A methionine lies on a helix of 2-amino-4-hydroxy-6-hydroxymethyldihydropteridine pyrophosphokinase, an enzyme from Bacteroidota. With an alanine and a valine it forms a hydrophobic patch, while a neighbouring helix presents mostly polar side chains. That surface is our target, and its partner is an 84-residue minibinder.

Target sequence: MHTTYLSLGSNIGDRQALMTQALAMLEVTAGRVVKQSALYATKAWGITDQPDFLNMCAAIETDLSAQELLATILQTERNLGRERKIKWGERTIDIDILFYDDAIINEHDLIVPHPYIQDRRFILVPMAEIAPDLVHPVLNKTINRLLKDCKDELQVQCLDKS

Starting binder: MLEALRKYLKSLPPEVAREFLEFLREAVREMKEEDPDFPTSGNSFPVAMKAFSKMDGRRKRPYRRAFFYLNFLDAEEIEELVDE

In silico complex, binder last:
């Protein structure tokens, strides 16, 4: 039994529905979703007339290996994209492995912890909601400390209240 | 991944494997009623969700490895599995 943390993001279509569907499928194939953050909106980089990204993070308890987890994540993305007629070059949803226990993995198609977590408020803000005290095994700082030290000035706005 | 799923199911207690296949068979039956193009129309996602929803919450853990394999099958492979 392992605890893994995932980042989910989308800027196309019914973004909230896509993330709900992705989490439902991951609960079926990977394991129990034990925590999930609120949805957060961020601006799309470099393109002002596109919809904002929605981002969230989730924690899953799984018996899958990290490579098996990656495989089912990639298949989930494909299945969700295949059910949509997505425009040329666009992706429906992005799901990334942030942490897998305290493992440090550096393989061809799998790097854990995900690179640049410390530089990305759209990851750190939702992660601080669900796991502020989680220690990054390479940087030896908590998520909350990484957020405090983060130089990224991107506005990240919680969407649960309006 | 079909052969991996068959091998995994054979490794389970027979009553657990039969229960999984029966839930899956029922889900396929429902999909055929809802989608006239099934199995040529779709992927495993809608069928897997239907099957998983029918299962007792306490028994879902033994089936997750089976659903892991199932996620890689197309609808024709799932239909082949349940017709055995």
């Amino acid at each position: 039994m392992h605890t893994t943390y995932l980042s989910l993001g989308s800027n196309i279509g019914d973004r909230q529905a896509l993330m709900t569907q992705a989490l439902a499928m991951l609960e079926v194939t990977a394991g129990r979703v034990v925590k999930q953050s609120a949805l957060y909106a961020t601006k799309a980089w470099g393109i002002t007339d596109q919809p904002d990204f929605l981002n969230m993070c989730a924690a899953i308890e799984t018996d899958l290996s990290a490579q098996e987890l990656l495989a089912t994540i990639l298949q989930t993305e494909r299945n969700l994209g295949r059910e949509r007629k997505i425009k040329w070059g666009e992706r429906t949803i992005d799901i990334d492995i942030l942490f897998y226990d305290d493992a440090i993995i550096n393989e061809h198609d799998l790097i854990v912890p995900h690179p640049y977590i410390q530089d990305r408020r759209f990851i750190l803000v939702p992660m601080a909601e669900i796991a502020p005290d989680l220690v990054h095994p390479v940087l030896n700082k908590t998520i909350n400390r990484l957020l405090k030290d983060c130089k990224d000035e991107l506005q990240v706005q919680c969407l649960d209240k309006s | 991944m079909l052969e991996a799923l068959r091998k995994y199911l054979k490794s389970l207690p027979p009553e657990v494997a039969r229960e999984f296949l029966e839930f899956l068979r029922e889900a396929v039956r429902e999909m055929k009623e809802e989608d006239p193009d099934f199995p040529t129309s779709g992927n495993s996602f809608p069928v897997a969700m239907k099957a998983f929803s029918k299962m007792d919450g306490r028994r879902k853990r033994p089936y997750r490895r089976a659903f892991f394999y199932l996620n890689f099958l197309d609808a024709e492979e799932i239909e082949e599995l349940v017709d055995e």

Every structure and binding effect described here is computed, and none is measured. Each candidate is built from the working design, the best one so far, and compared with it.

What does F45V do? In the binder's third helix, F45 lays its aromatic ring against target Q21, M25 and L80.

Prediction: The modelled interface improves, and V45 enters the working design. Valine touches target M25 and N79, while binder M49 loses contact with target V28. A compact hydrophobic side chain may fit between the two target helices more easily than a ring does.

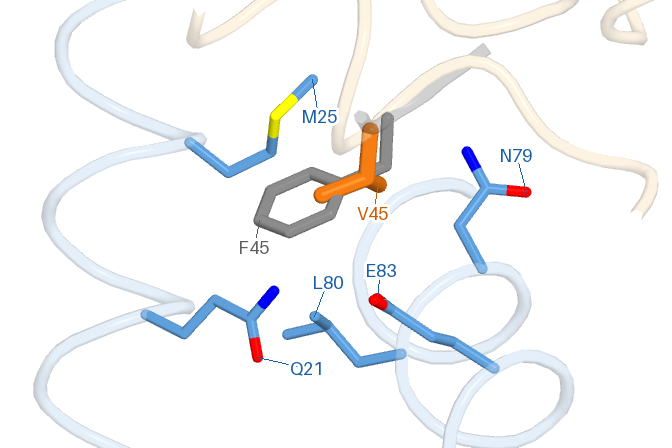
F45V beside target Q21, M25, N79 and L80, with the old side chain gray, the new one orange and target residues blue. In every panel, a dashed line is a polar contact in that particular model; the text counts only contacts that most of the models share.

How does M49L fare? One turn along the same binder helix, M49 rests on target A24 and M25.

Prediction: This candidate is predicted to bind better, so L49 is kept. Leucine has the same partners, and binder V45 now reaches target L80 as well. Being less flexible than methionine, leucine may cover the patch while giving up less freedom of movement.

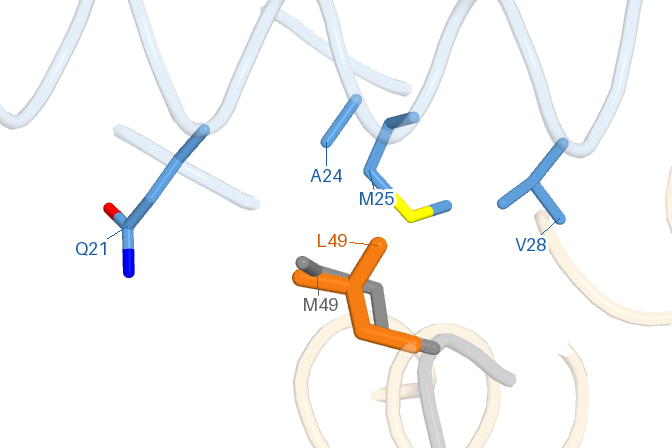
M49L with target Q21, A24, M25 and V28.

What happens when N43E, V45I, R65M and F72M come together? Binder loop residue N43 touches target N79 and hydrogen-bonds to its backbone, and binder V45 meets target M25, N79 and L80. In the binder's fourth helix, R65 forms a salt bridge with target E68, and F72 lies against target A71 and Q75.

Prediction: The combination is predicted to be very harmful and is dropped. No reliable bound arrangement emerges, so there are no new contacts to read. Losing the salt bridge and an aromatic ring could matter, but no single replacement can be blamed.

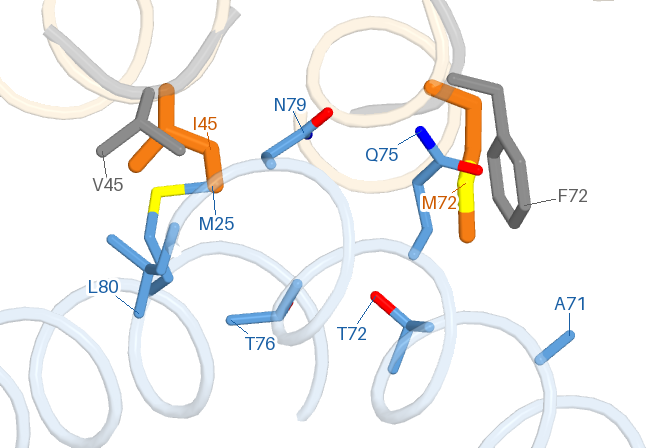
V45I and F72M laid onto the working design's pose, near target M25, A71, Q75, N79 and L80.

Does E22S make a difference? E22 sits in the binder's second helix and has no lasting contact with the target.

Prediction: The modelled interface is essentially unchanged, and E22 stays. Serine also finds no partner, which probably explains why removing the charge matters so little.

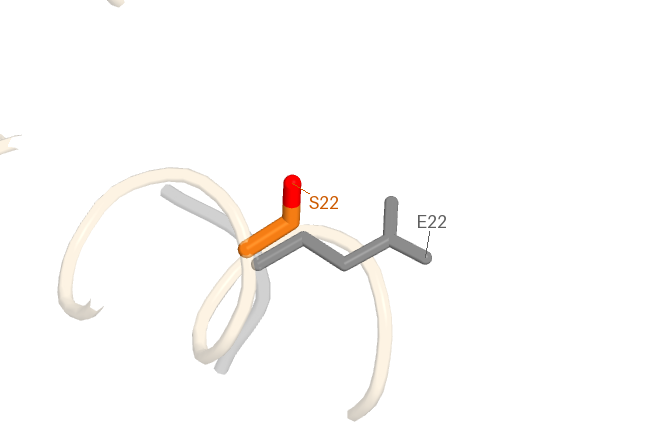
E22S, with no target residue close enough to draw.

What about S41E? S41 lies in a binder loop and does not consistently touch the target.

Prediction: The replacement is predicted to be harmless, with no clear benefit, and is not adopted. Binder N71 picks up a contact with target M25, but the glutamate itself stays out of the interface.

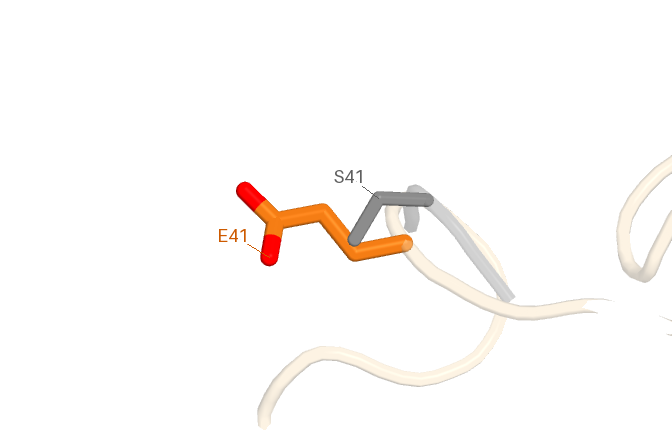
S41E, with no target residue within drawing range.

How does S44N compare? At the start of the binder's third helix, S44 hydrogen-bonds to target N79.

Prediction: Binding is expected to be about the same, so S44 remains. Asparagine also bonds to target N79, suggesting that either small polar side chain can do this job.

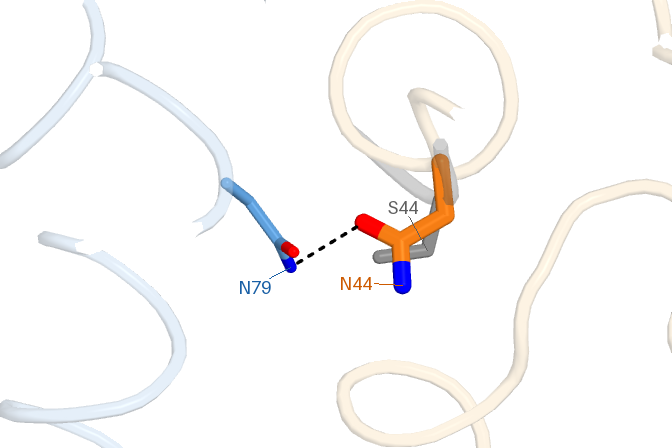
S44N next to target N79.

What follows from L49Q? Binder L49 covers target A24 and M25.

Prediction: The modelled interface deteriorates sharply, and leucine stays. Glutamine only grazes target Q21, A24 and M25, although binder N71 gains contact with M25. A polar amide is probably a poor cover for this greasy patch, where it would shed water without finding good hydrogen-bond partners.

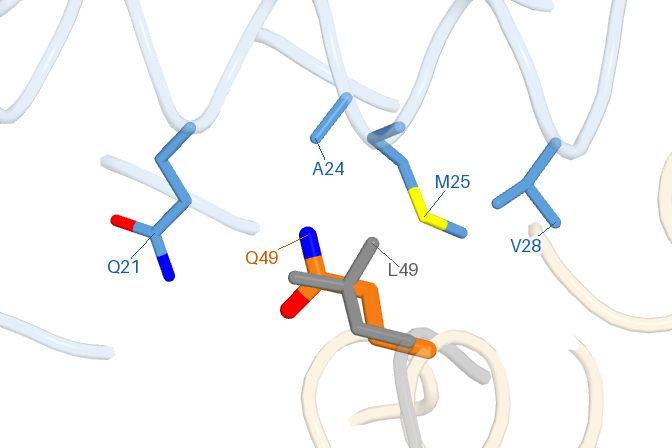
L49Q facing target Q21, A24, M25 and V28.

What is the effect of R64Q? From the binder's fourth helix, R64 hydrogen-bonds to the backbone of target E27 and touches target G31.

Prediction: This one is predicted to be neutral, and the working design keeps R64. Glutamine bonds to the backbone of target T29 instead and lies against T29 and A30. One backbone hydrogen bond seems able to stand in for another here.

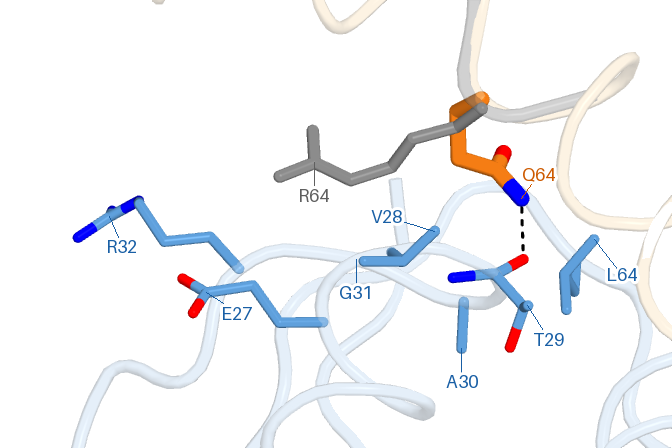
R64Q near target E27, T29, A30 and G31.

What do V45I, F67Y, F72R and D83E do as a group? Binder V45 meets target M25, N79 and L80. On the binder's fourth helix, F67 rests on target V28 and T29, and F72 on target A71 and Q75. D83, in the binder's fifth helix, has no regular partner on the target.

Prediction: This candidate is predicted to bind much worse and is set aside. Its placement on the target is too uncertain to yield contacts. Exchanging two nonpolar rings for a hydroxyl-bearing ring and a charged chain may be costly, though the four effects cannot be separated.

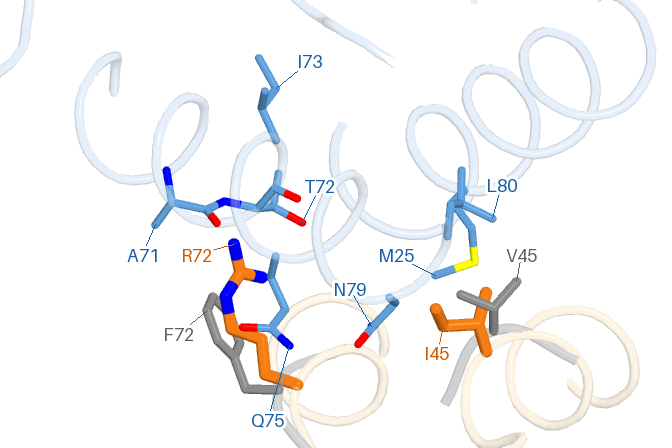
F72R and V45I laid onto the working design's pose, near target M25, A71, Q75, N79 and L80.

Does L49I change things? The binder's leucine sits against target A24 and M25, and isoleucine is the same size with different branching.

Prediction: The candidate is predicted to bind about equally well, and L49 is retained. Isoleucine keeps the contact with target A24 but loses M25, which binder N71 now touches. A branched hydrophobic side chain seems to suit this spot wherever the branch falls.

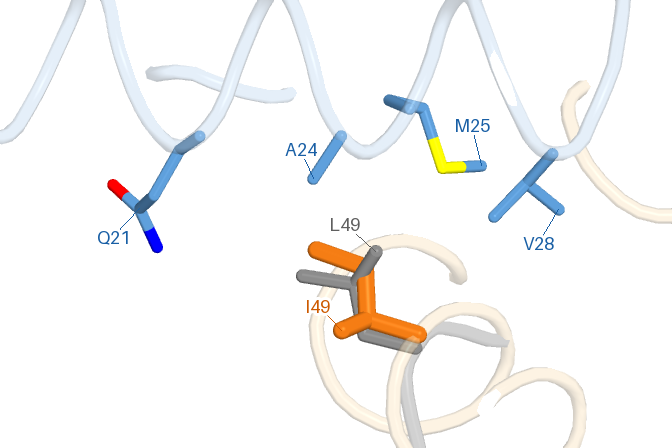
L49I beside target Q21, A24, M25 and V28.

And what of L49R? This puts a long, positively charged side chain where the binder's leucine meets target A24 and M25.

Prediction: The arginine candidate is predicted to bind far worse and is discarded. It cannot be placed reliably on the target. The likely cause is the cost of pressing a charge onto a nonpolar surface, in line with the glutamine result.

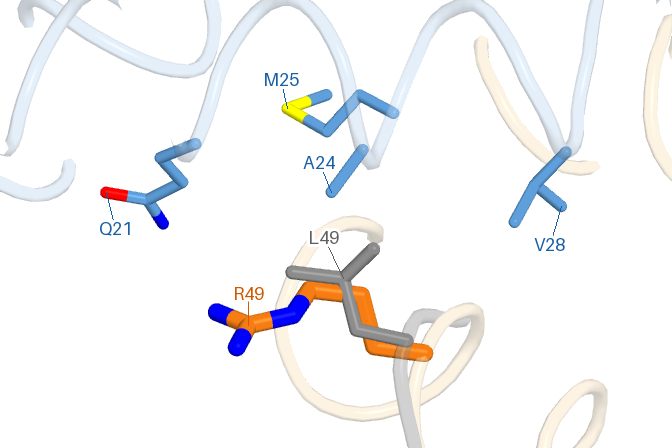
L49R with target Q21, A24, M25 and V28.

How do L21M, S41E, N71Q and E79V fare together? Binder N71, in the fourth helix, touches target T29 and Q75 and hydrogen-bonds to target T72, T76 and N79. The binder's L21 (second helix), S41 (loop) and E79 (fifth helix) make no lasting contact with the target.

Prediction: The set is predicted to be helpful, and all four replacements join the working design. Q71 lies against target T29, T72 and Q75, keeping a hydrogen bond to T72 and one from its own backbone to N79, but losing others, including the bond to T76. Binder R64 gains a salt bridge with target E27, while binder F68 loses touch with target T72.

Glutamine is the only new residue in the interface, and its extra reach may let the helix settle differently. Still, the contacts do not clearly explain the gain, and N71Q is not tested alone, so the credit belongs to the group.

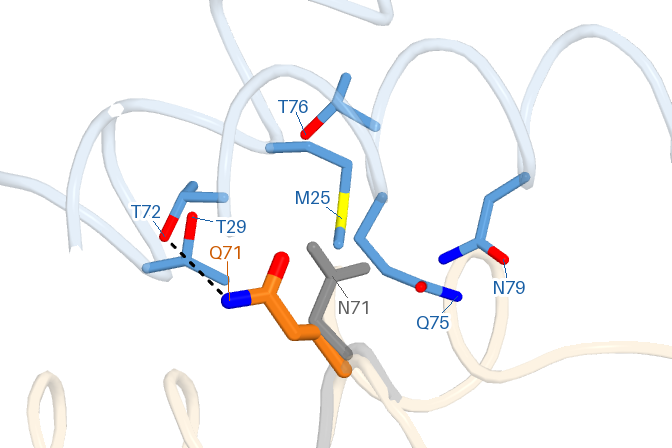
N71Q among target T29, T72, Q75, T76 and N79.

What comes of combining P39H, S44K, F67L and Q71N? In the binder, loop residue P39 has no consistent target contact, S44 hydrogen-bonds to target N79, and F67 leans on target V28. Binder Q71 engages target T29, T72, Q75 and N79.

Prediction: The modelled interface deteriorates severely, and none of the four is kept. With no trustworthy complex to inspect, the cause stays open. Lysine may be too long to replace serine's bond, leucine may cover target V28 less well, or losing proline may loosen the loop.

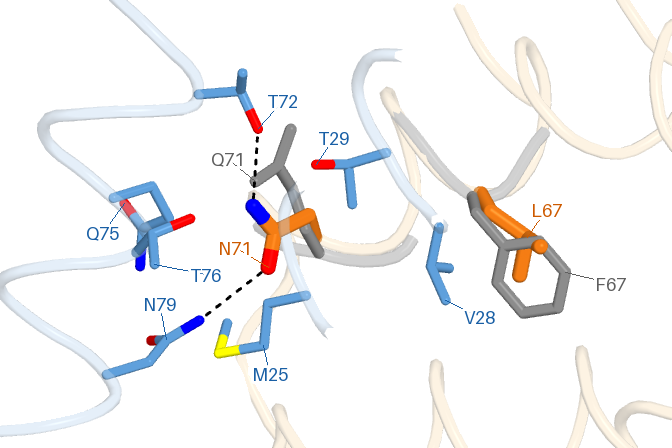
Q71N and F67L near target V28, T29, T72, Q75 and N79.

What does G42E bring? G42 has no regular contact with the target and sits in the binder loop leading into the third helix.

Prediction: The replacement is predicted to be very harmful, so glycine stays. Glutamate reaches target R82, and binder R65 gains a hydrogen bond to the backbone of target D63, but binder N43 and S44 both lose their hold on target N79. Glycine allows backbone shapes that other residues find difficult, and the loop may need one of them to present those two neighbours.

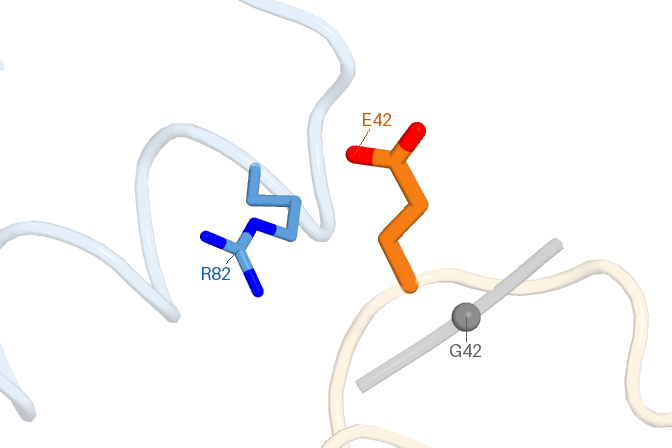
G42E near target R82, with the working design laid onto the new pose.

Where do E22S, F23G, V45F and Q71N lead? E22 and F23, in the binder's second helix, lie outside the interface. Binder V45 touches target M25, N79 and L80, while binder Q71 meets target T29, T72, Q75 and N79.

Prediction: This candidate is predicted to bind much worse, leaving the working design as it is. The restored F45 adds a contact with target Q21, and N71 touches target M25 and bonds to T72 and N79. Binder F68 regains target T72, but binder R64 loses its salt bridge and binder N43 no longer rests against target N79. Undoing the earlier gain at position 45 probably contributes. Glycine at 23 could also weaken the binder's own helix, which target contacts would not reveal.

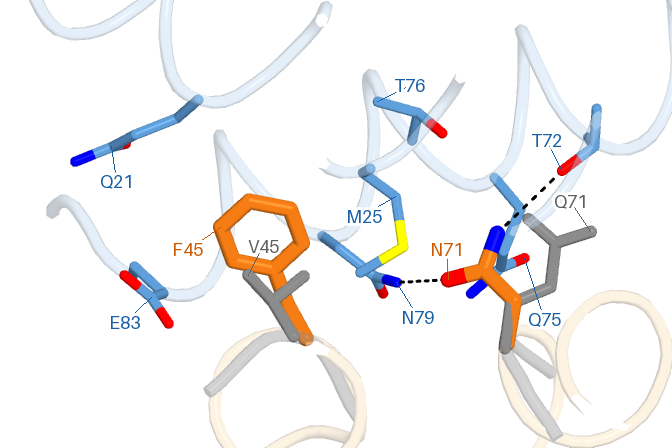
Q71N and V45F beside target Q21, M25, T72, Q75 and N79.

What is the result of L49F, R61V, R65M and F68E? Binder L49 covers target A24 and M25. Along the binder's fourth helix, R61 and R65 form salt bridges with target D63 and E68 respectively, and F68 lies against target L64 and E68.

Prediction: Together these are predicted to be highly harmful, and they are dropped. No dependable binding position is found. Removing both arginines and placing a glutamate near target E68 plausibly turns attraction into repulsion, and the ring at 49 may add crowding, but the share of each is unknown.

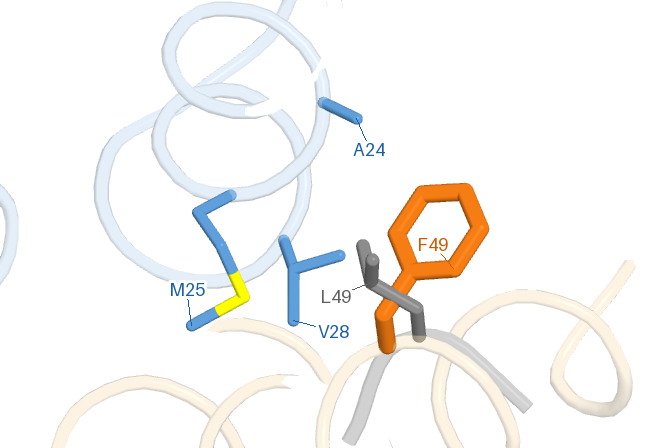
L49F laid onto the working design's pose, facing target A24, M25 and V28.

The best design overall carries L21M, S41E, F45V, M49L, N71Q and E79V, and it is predicted to bind far better than the starting binder.

Final binder: MLEALRKYLKSLPPEVAREFMEFLREAVREMKEEDPDFPTEGNSVPVALKAFSKMDGRRKRPYRRAFFYLQFLDAEEIVELVDE

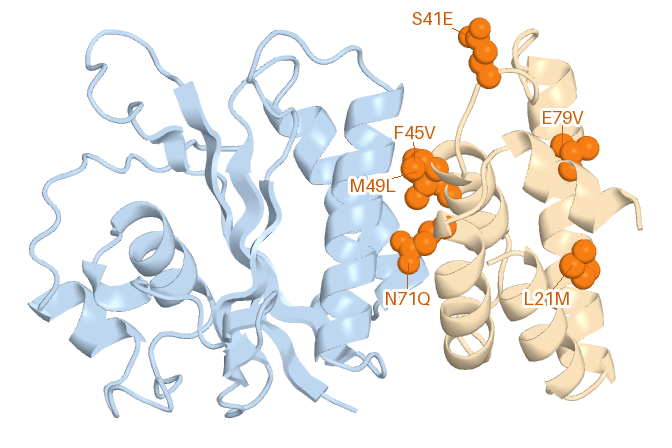
The whole final complex, with the target pale blue, the binder pale orange and side chains that differ from the start shown as orange spheres.

So what does this target want from a binder? The predictions favor compact, branched hydrophobic side chains around target M25: valine at binder position 45 and leucine or isoleucine at 49. Beside them, they favor small polar residues at 43 and 44 that hydrogen-bond to target N79, with glycine at 42 leading in.

The binder's fourth helix carries most of the remaining modelled interface. Its R61, R64 and R65 pair with target D63, E27 and E68, although glutamine also serves at 64 in an earlier working design. Binder F67 joins F52 of the third helix on target V28, binder F68 and F72 cover target L64 and A71, and binder Q71 offers an amide to target T72. Most of these preferences are less certain, since they rest on contacts and grouped replacements.

The predictions argue most clearly against a polar or charged side chain at binder position 49, phenylalanine at 45 and glutamate at 42. They also disfavor the combinations that strip the fourth helix of its phenylalanines or salt bridges.